# Tuning a minibinder against a DUF4228 domain-containing protein

The target is a DUF4228 domain-containing protein from Mesangiospermae.

Target sequence: MGACTSSPRSKASKGGANFIRRPLTAKVIHVDGRMQELKVSVAAKNVTSQNPDHFLCSSESMSINTWVPHVPDEEKLQLGQIYFLLPVSQFHNKPITLKDLCVLAIKASSAIGHDS

Starting binder: NSEEEKEKRLNKLILSFLPYLTYIDYVRYYEEEIEEEEDEEEREYYKKRLESAKRMLEKLKKKFIEFKINHPDEDKYLKELFKKVL

Structure prediction before any mutation:
Amino acid sequence: MGACTSSPRSKASKGGANFIRRPLTAKVIHVDGRMQELKVSVAAKNVTSQNPDHFLCSSESMSINTWVPHVPDEEKLQLGQIYFLLPVSQFHNKPITLKDLCVLAIKASSAIGHDS
Amino acid sequence: NSEEEKEKRLNKLILSFLPYLTYIDYVRYYEEEIEEEEDEEEREYYKKRLESAKRMLEKLKKKFIEFKINHPDEDKYLKELFKKVL
Repeated sequence: MGACTSSPRSKASKGGANFIRRPLTAKVIHVDGRMQELKVSVAAKNVTSQNPDHFLCSSESMSINTWVPHVPDEEKLQLGQIYFLLPVSQFHNKPITLKDLCVLAIKASSAIGHDS
Repeated sequence: NSEEEKEKRLNKLILSFLPYLTYIDYVRYYEEEIEEEEDEEEREYYKKRLESAKRMLEKLKKKFIEFKINHPDEDKYLKELFKKVL
């Protein structure tokens, strides 16, 4: 976690609204630390169909000592939100631990903190 | 049940870190929208959203500071876990 170091990039720019703006994205964090960014609000199945034996979890729905809830196949992923793509084999038979949350939070921080 | 309460505090703090990341992105996004928006009414709308996002970000930062002050051993434990996980 770095300090908030980004200043607004803006100086007057050619083209106004079509200048390179970074839109909000849905951020899908893989267990290996890779991040997939989605610029359009697509259904969760669009991600899970490309990743067999994995499921999506919203960062907002996680809680320690509970089983990780799945994002339903037809639910659209919210732009600006963080999701985790988790292997079913690792998470389907046990409640999430504090260590699991730490690992996921660190991977999200590492992947997202490079956006600037 | 002192251990149970400790675990609840740690869980809540770690889960607050995820919206912290989200709100950093919201602040950046709204700042860029304000600079690119020529319509005064829309620009003011984005300014209000930016202020709200900044307030939430500061509330989250305050939560982390208060946790470090009120539970320094637990804060140290989390930082050690973060180092081990990389």

All structures and binding outcomes here are computed predictions, not measurements.

Round 1. The L15Q/K84R variant is predicted to bind more tightly than the starting design, so it becomes the baseline. In the binder's first helix, L15 rests against target M62 and L101, whereas Q15 hydrogen-bonds to the M62 backbone. In the third helix, K84 has no steady partner, but R84 hydrogen-bonds to target S109, S110 and the I106 backbone. These polar links plausibly help, though the binder also shifts position and neither swap can be credited alone.

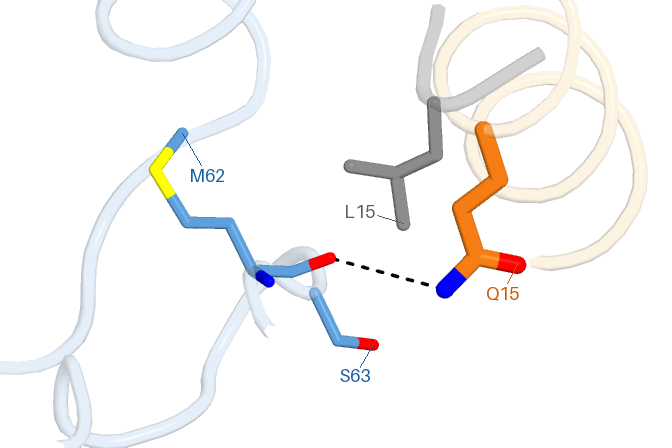
L15Q near target M62 and S63, with the old binder overlaid on the new pose, the old side chain gray, the new one orange and target residues blue. Throughout, dashed lines are the polar contacts of just the one model drawn; the text goes by what most predictions agree on, which may be fewer bonds.

Round 2. The Y23R/D25T substitutions reduce predicted affinity, and the baseline stays. R23 finds a hydrogen bond to target S6, where the tyrosine had no lasting contact. T25 lies against target K27 and I112, but a neutral threonine cannot keep the aspartate's salt bridge to K27. Losing that charge pair may outweigh the new bond.

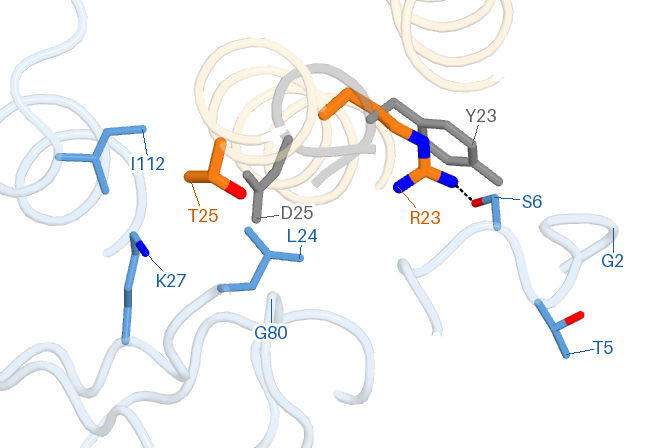
Y23R/D25T with target S6, L24, K27 and I112.

Round 3. The F17L/Y45H form is expected to grip the target far less tightly and is dropped. Binder F17 spans A105 and S109 on a target helix, while the smaller leucine reaches only A105. In the binder's second helix, H45 gives up just a glancing contact with target R9. The missing phenyl ring looks the likelier cause, but the swaps are not tested separately.

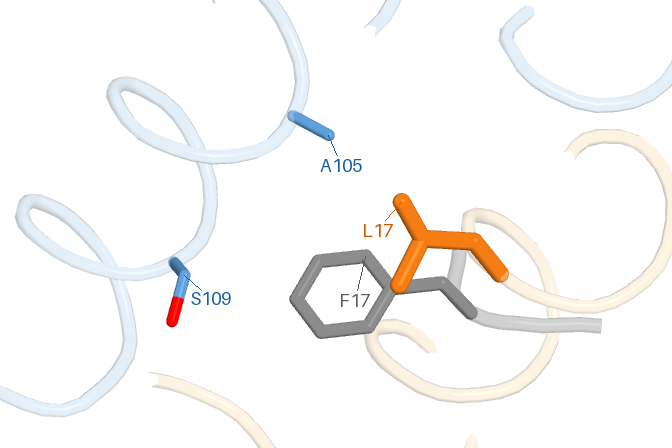
F17L beside target A105 and S109.

Round 4. For Y26H/Y29Q, the computed binding outlook is positive, and both swaps are kept. H26 stays against target L24 and G80, trading the tyrosine's hydrogen bond to Q81 for one to the G80 backbone. Q29 leaves target P8, still touches L24, and hydrogen-bonds to both the backbone and side chain of T25. Smaller polar residues seem to suit these loops. The binder also resettles, bringing its I24 against target I112 and H114.

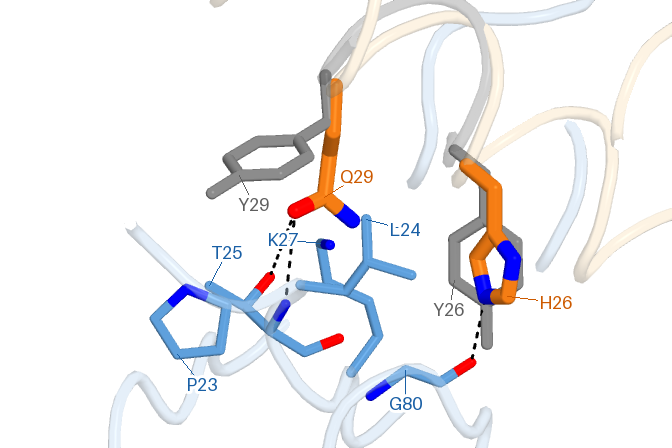
Y26H/Y29Q near target L24, T25 and G80, with the old binder overlaid on the new pose.

Round 5. On this prediction, E33F/Y77N would make binding stronger, so the pair joins the baseline. E33 leans only on target R22, whereas F33 covers R22, P23 and L24. Proline, leucine and the stalk of an arginine offer nonpolar surface that suits an aromatic ring. N77 touches target K99 and C102 just as the tyrosine did, so the contacts point to position 33 without proving it responsible.

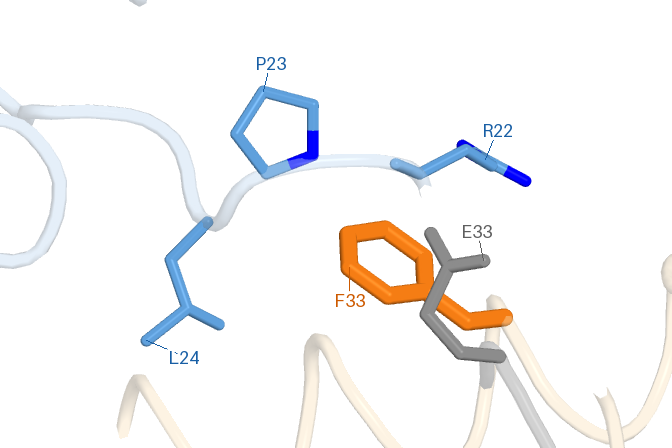
E33F alongside target R22, P23 and L24.

Round 6. With N11F/Y45A, the modelled binder is likely looser than the baseline, and neither swap is kept. N11 touches target I64 and hydrogen-bonds to its backbone. Phenylalanine cannot make that bond and sits against target L98 and L101 instead. Meanwhile, A45 loses the tyrosine's contact with target R21 and only grazes I20. Either loss could matter, and the added hydrophobic contacts apparently do not compensate.

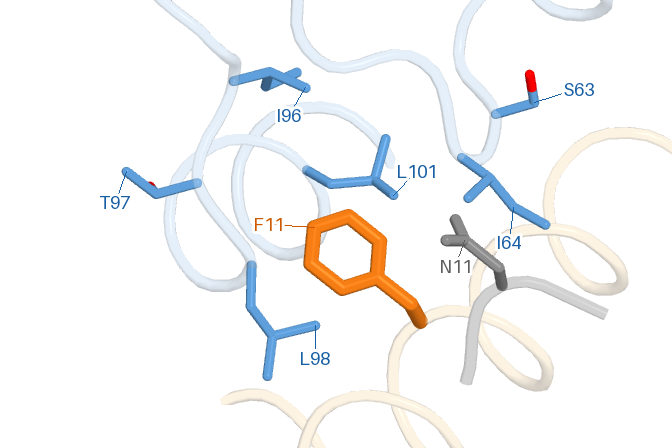
N11F among target S63, I64, L98 and L101.

Round 7. The H26Y/Q29Y variant should, by the calculation, bind far less tightly than the baseline, and it is discarded. Restoring both tyrosines removes the side chains that hydrogen-bond to target G80 and T25. The binder can no longer be placed reliably, so there are no new contacts to interpret. The result agrees with round 4, though it again leaves the two positions entangled.

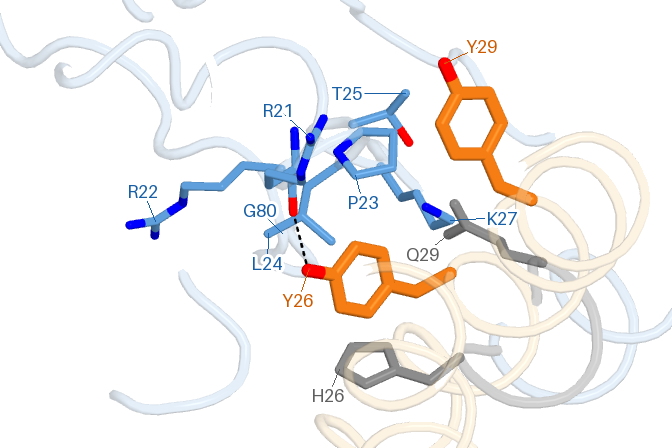
H26Y/Q29Y with target L24, T25, K27 and G80.

Round 8. The R28H/Y45F substitutions are roughly neutral for predicted affinity, leaving the baseline unchanged. R28 hydrogen-bonds to the backbones of target I112 and G113; H28 keeps the first bond and rests against H114. F45 meets target R21 as Y45 does, suggesting the hydroxyl is dispensable. A new salt bridge between binder E32 and target R22 brings no evident net gain.

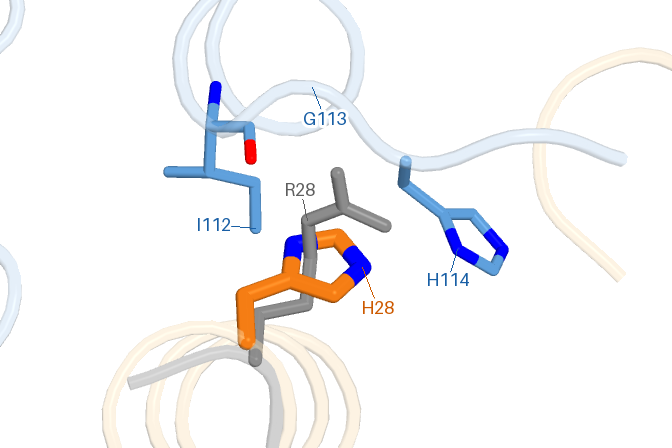
R28H next to target I112, G113 and H114.

Round 9. The L10H/L78I form is predicted to grip more tightly and becomes the baseline. H10 keeps the leucine's contact with target L98. Binder L78 only brushes target C102, but I78 settles against L98, perhaps because its different branching fits that hydrophobic patch. Elsewhere, binder L18 reaches target F84, and binder E32 pairs with target R22. The gain may be spread across these small adjustments.

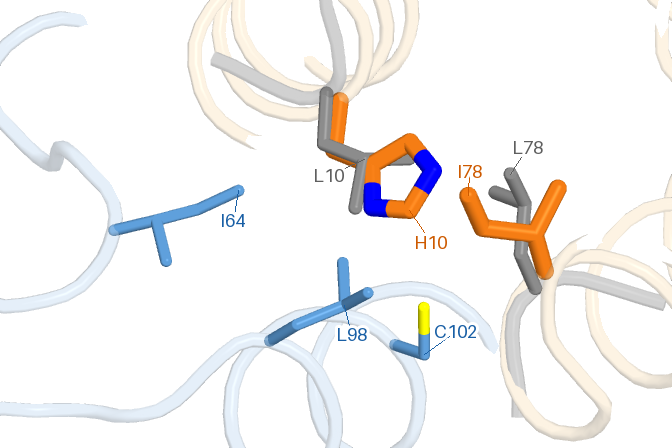
L10H/L78I around target I64, L98 and C102.

Round 10. For L21E/F33V, the predicted binding outlook is negative, so the baseline holds. L21 lies against target A105 and S109. E21 gains a hydrogen bond to S109 but loses A105, and brings a charge to a largely nonpolar helix face. V33 reaches only target R22, giving up P23 and L24. Both swaps shed hydrophobic contact, which probably explains the decline.

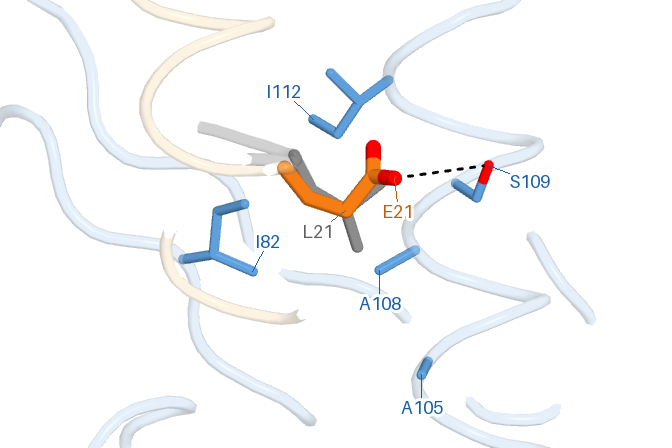
L21E with target I82, A105, A108, S109 and I112.

Round 11. By this prediction, Q29Y/F33E would make binding much weaker, and the pair is rejected. Y29 spreads over target R22, P23 and L24 but forfeits both hydrogen bonds to T25. E33 merely skims target R21 and R22. The same three-residue patch still has a ring on it, so aromatic cover alone seems insufficient: the favored arrangement has polar bonds from position 29 and a ring at 33.

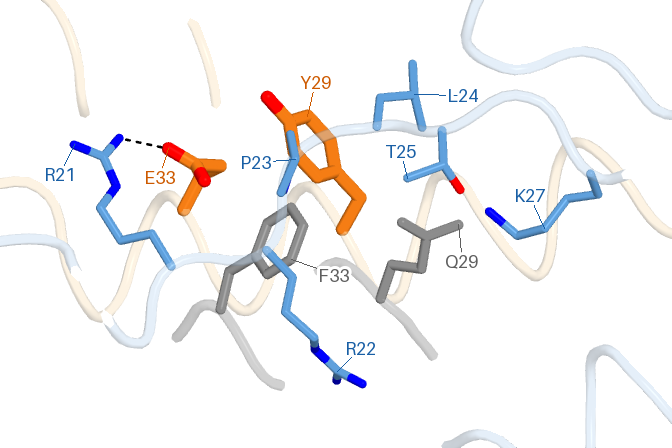
Q29Y/F33E along target R21, R22, P23, L24 and T25.

Round 12. With N11Q/E42L, modelled binding is about on par with the baseline, which stays. Q11 preserves the hydrogen bond to the target's I64 backbone and adds one to S63, but binder Q15 loses its own bond to S63, and binder E7 its bond to target N65. L42 stays against target R21, exchanging the salt bridge there for contact with F19. Gains and losses appear to cancel.

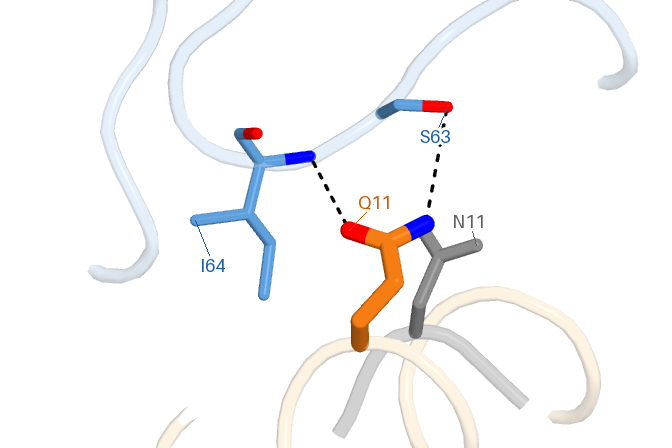
N11Q beside target S63 and I64.

Round 13. The N11Q/T22N variant is expected to bind about as well as the baseline and is not adopted. Q11 again takes over the bond to target S63 from binder Q15. T22 hardly meets the target, while N22 hydrogen-bonds to target E60 and the I82 backbone. The extra bonds may only repay the cost of stripping water from polar groups, or be offset by lost contacts with target F84 and L98.

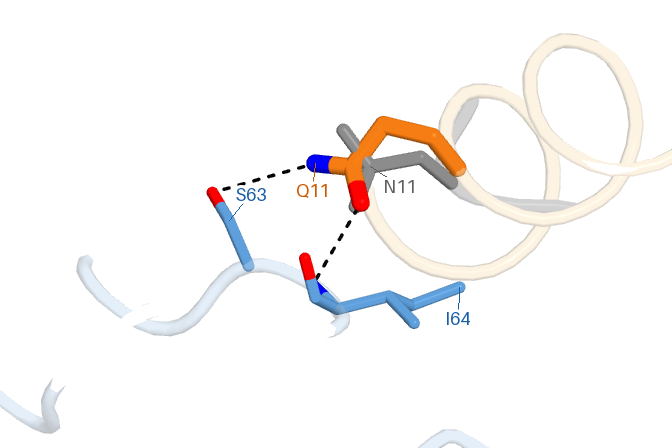
N11Q with target loop residues S63 and I64.

Round 14. The N11Q/I24G substitutions leave computed affinity about the same, and the baseline is retained. Q11 once more bonds to target S63 and the I64 backbone. G24 loses the isoleucine's contacts with target I112 and H114, and glycine usually destabilizes a helix, so the neutral result is not fully explained. Binder R28 now leans on I112, which may partly compensate.

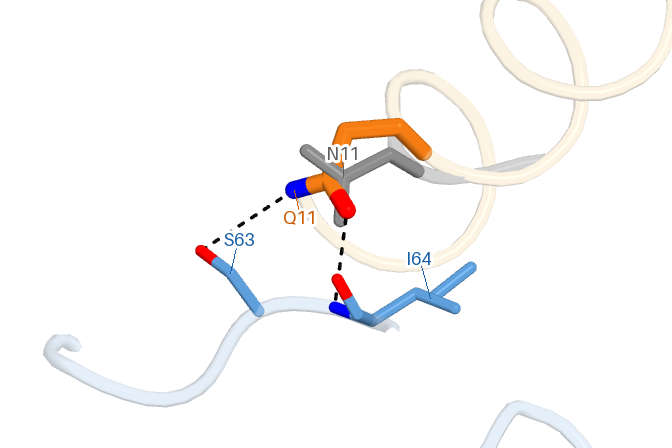
N11Q shown against target S63 and I64.

Round 15. The L21R/R28Q form has a far weaker predicted grip and is set aside. Like the glutamate in round 10, R21 hydrogen-bonds to target S109 but loses A105. Q28 makes no lasting contact, so the bonds to the target's I112 and G113 backbones disappear, and the binder shifts. Both charges at position 21 have now accompanied a decline, suggesting a nonpolar preference, although each comes with a second swap.

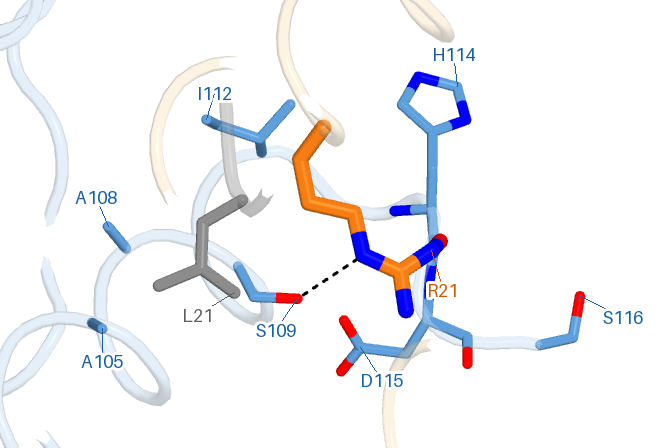
L21R near target A105, A108, S109 and I112.

Round 16. For E7T/E42L, the computed binding outlook is neutral, and neither swap carries forward. The shorter T7 loses the hydrogen bond to target N65, only grazing it and I64. L42 gives up the salt bridge with target R21 but lies against F19, I20 and R21. As in round 12, nonpolar contact here seems able to stand in for the charge pair.

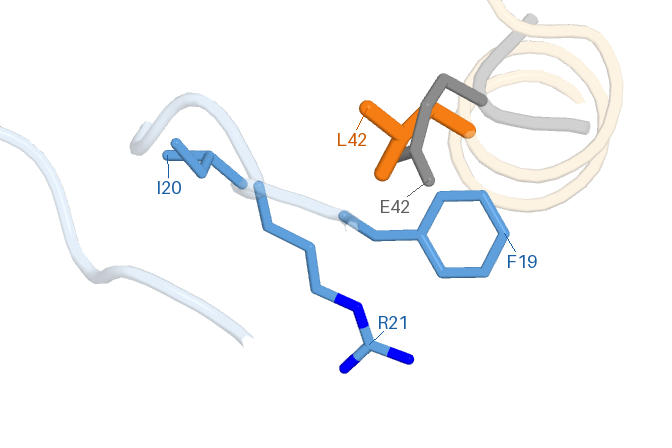
E42L alongside target F19, I20 and R21.

The best design is the baseline from round 9, carrying L10H/L15Q/Y26H/Y29Q/E33F/Y77N/L78I/K84R. It is predicted to bind far better than the starting binder, and its interface is modelled with confidence.

Final binder: NSEEEKEKRHNKLIQSFLPYLTYIDHVRQYEEFIEEEEDEEEREYYKKRLESAKRMLEKLKKKFIEFKINHPDEDKNIKELFKRVL

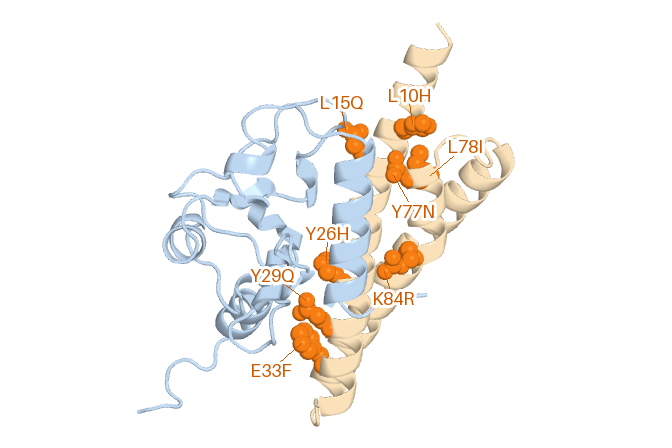
The whole final complex, with the target pale blue, the binder pale orange and side chains that differ from the start as orange spheres.

So what does this target want? The predictions favor a long first helix that combines hydrogen bonds to the target's loops with nonpolar contact along its helix. The best-supported feature is the binder trio of H26, Q29 and F33: a compact polar ring bonding to the target's G80 backbone, an amide bonding twice to T25, and an aromatic ring across R22 to L24.

Along the target helix, the favored design keeps hydrophobic binder residues I14, F17 and L21, although F17 makes no steady contact in the final model. It has amides at binder positions 11 and 15 for target S63 and I64, an aspartate at 25 for target K27, and a hydrogen-bond donor at 28 for the target's I112 backbone. From the third helix, binder I78, L81, R84 and V85 add contact between target L98 and S109. Binder positions 7, 22, 24 and 42 look more forgiving.

The predictions disfavor tyrosines at binder positions 26 and 29, a charge at 21, and giving up the rings at 17 or 33. They also disfavor side chains that abandon the polar links at 11, 25 or 28. Because the swaps all come in pairs, each of these single-position preferences remains an inference.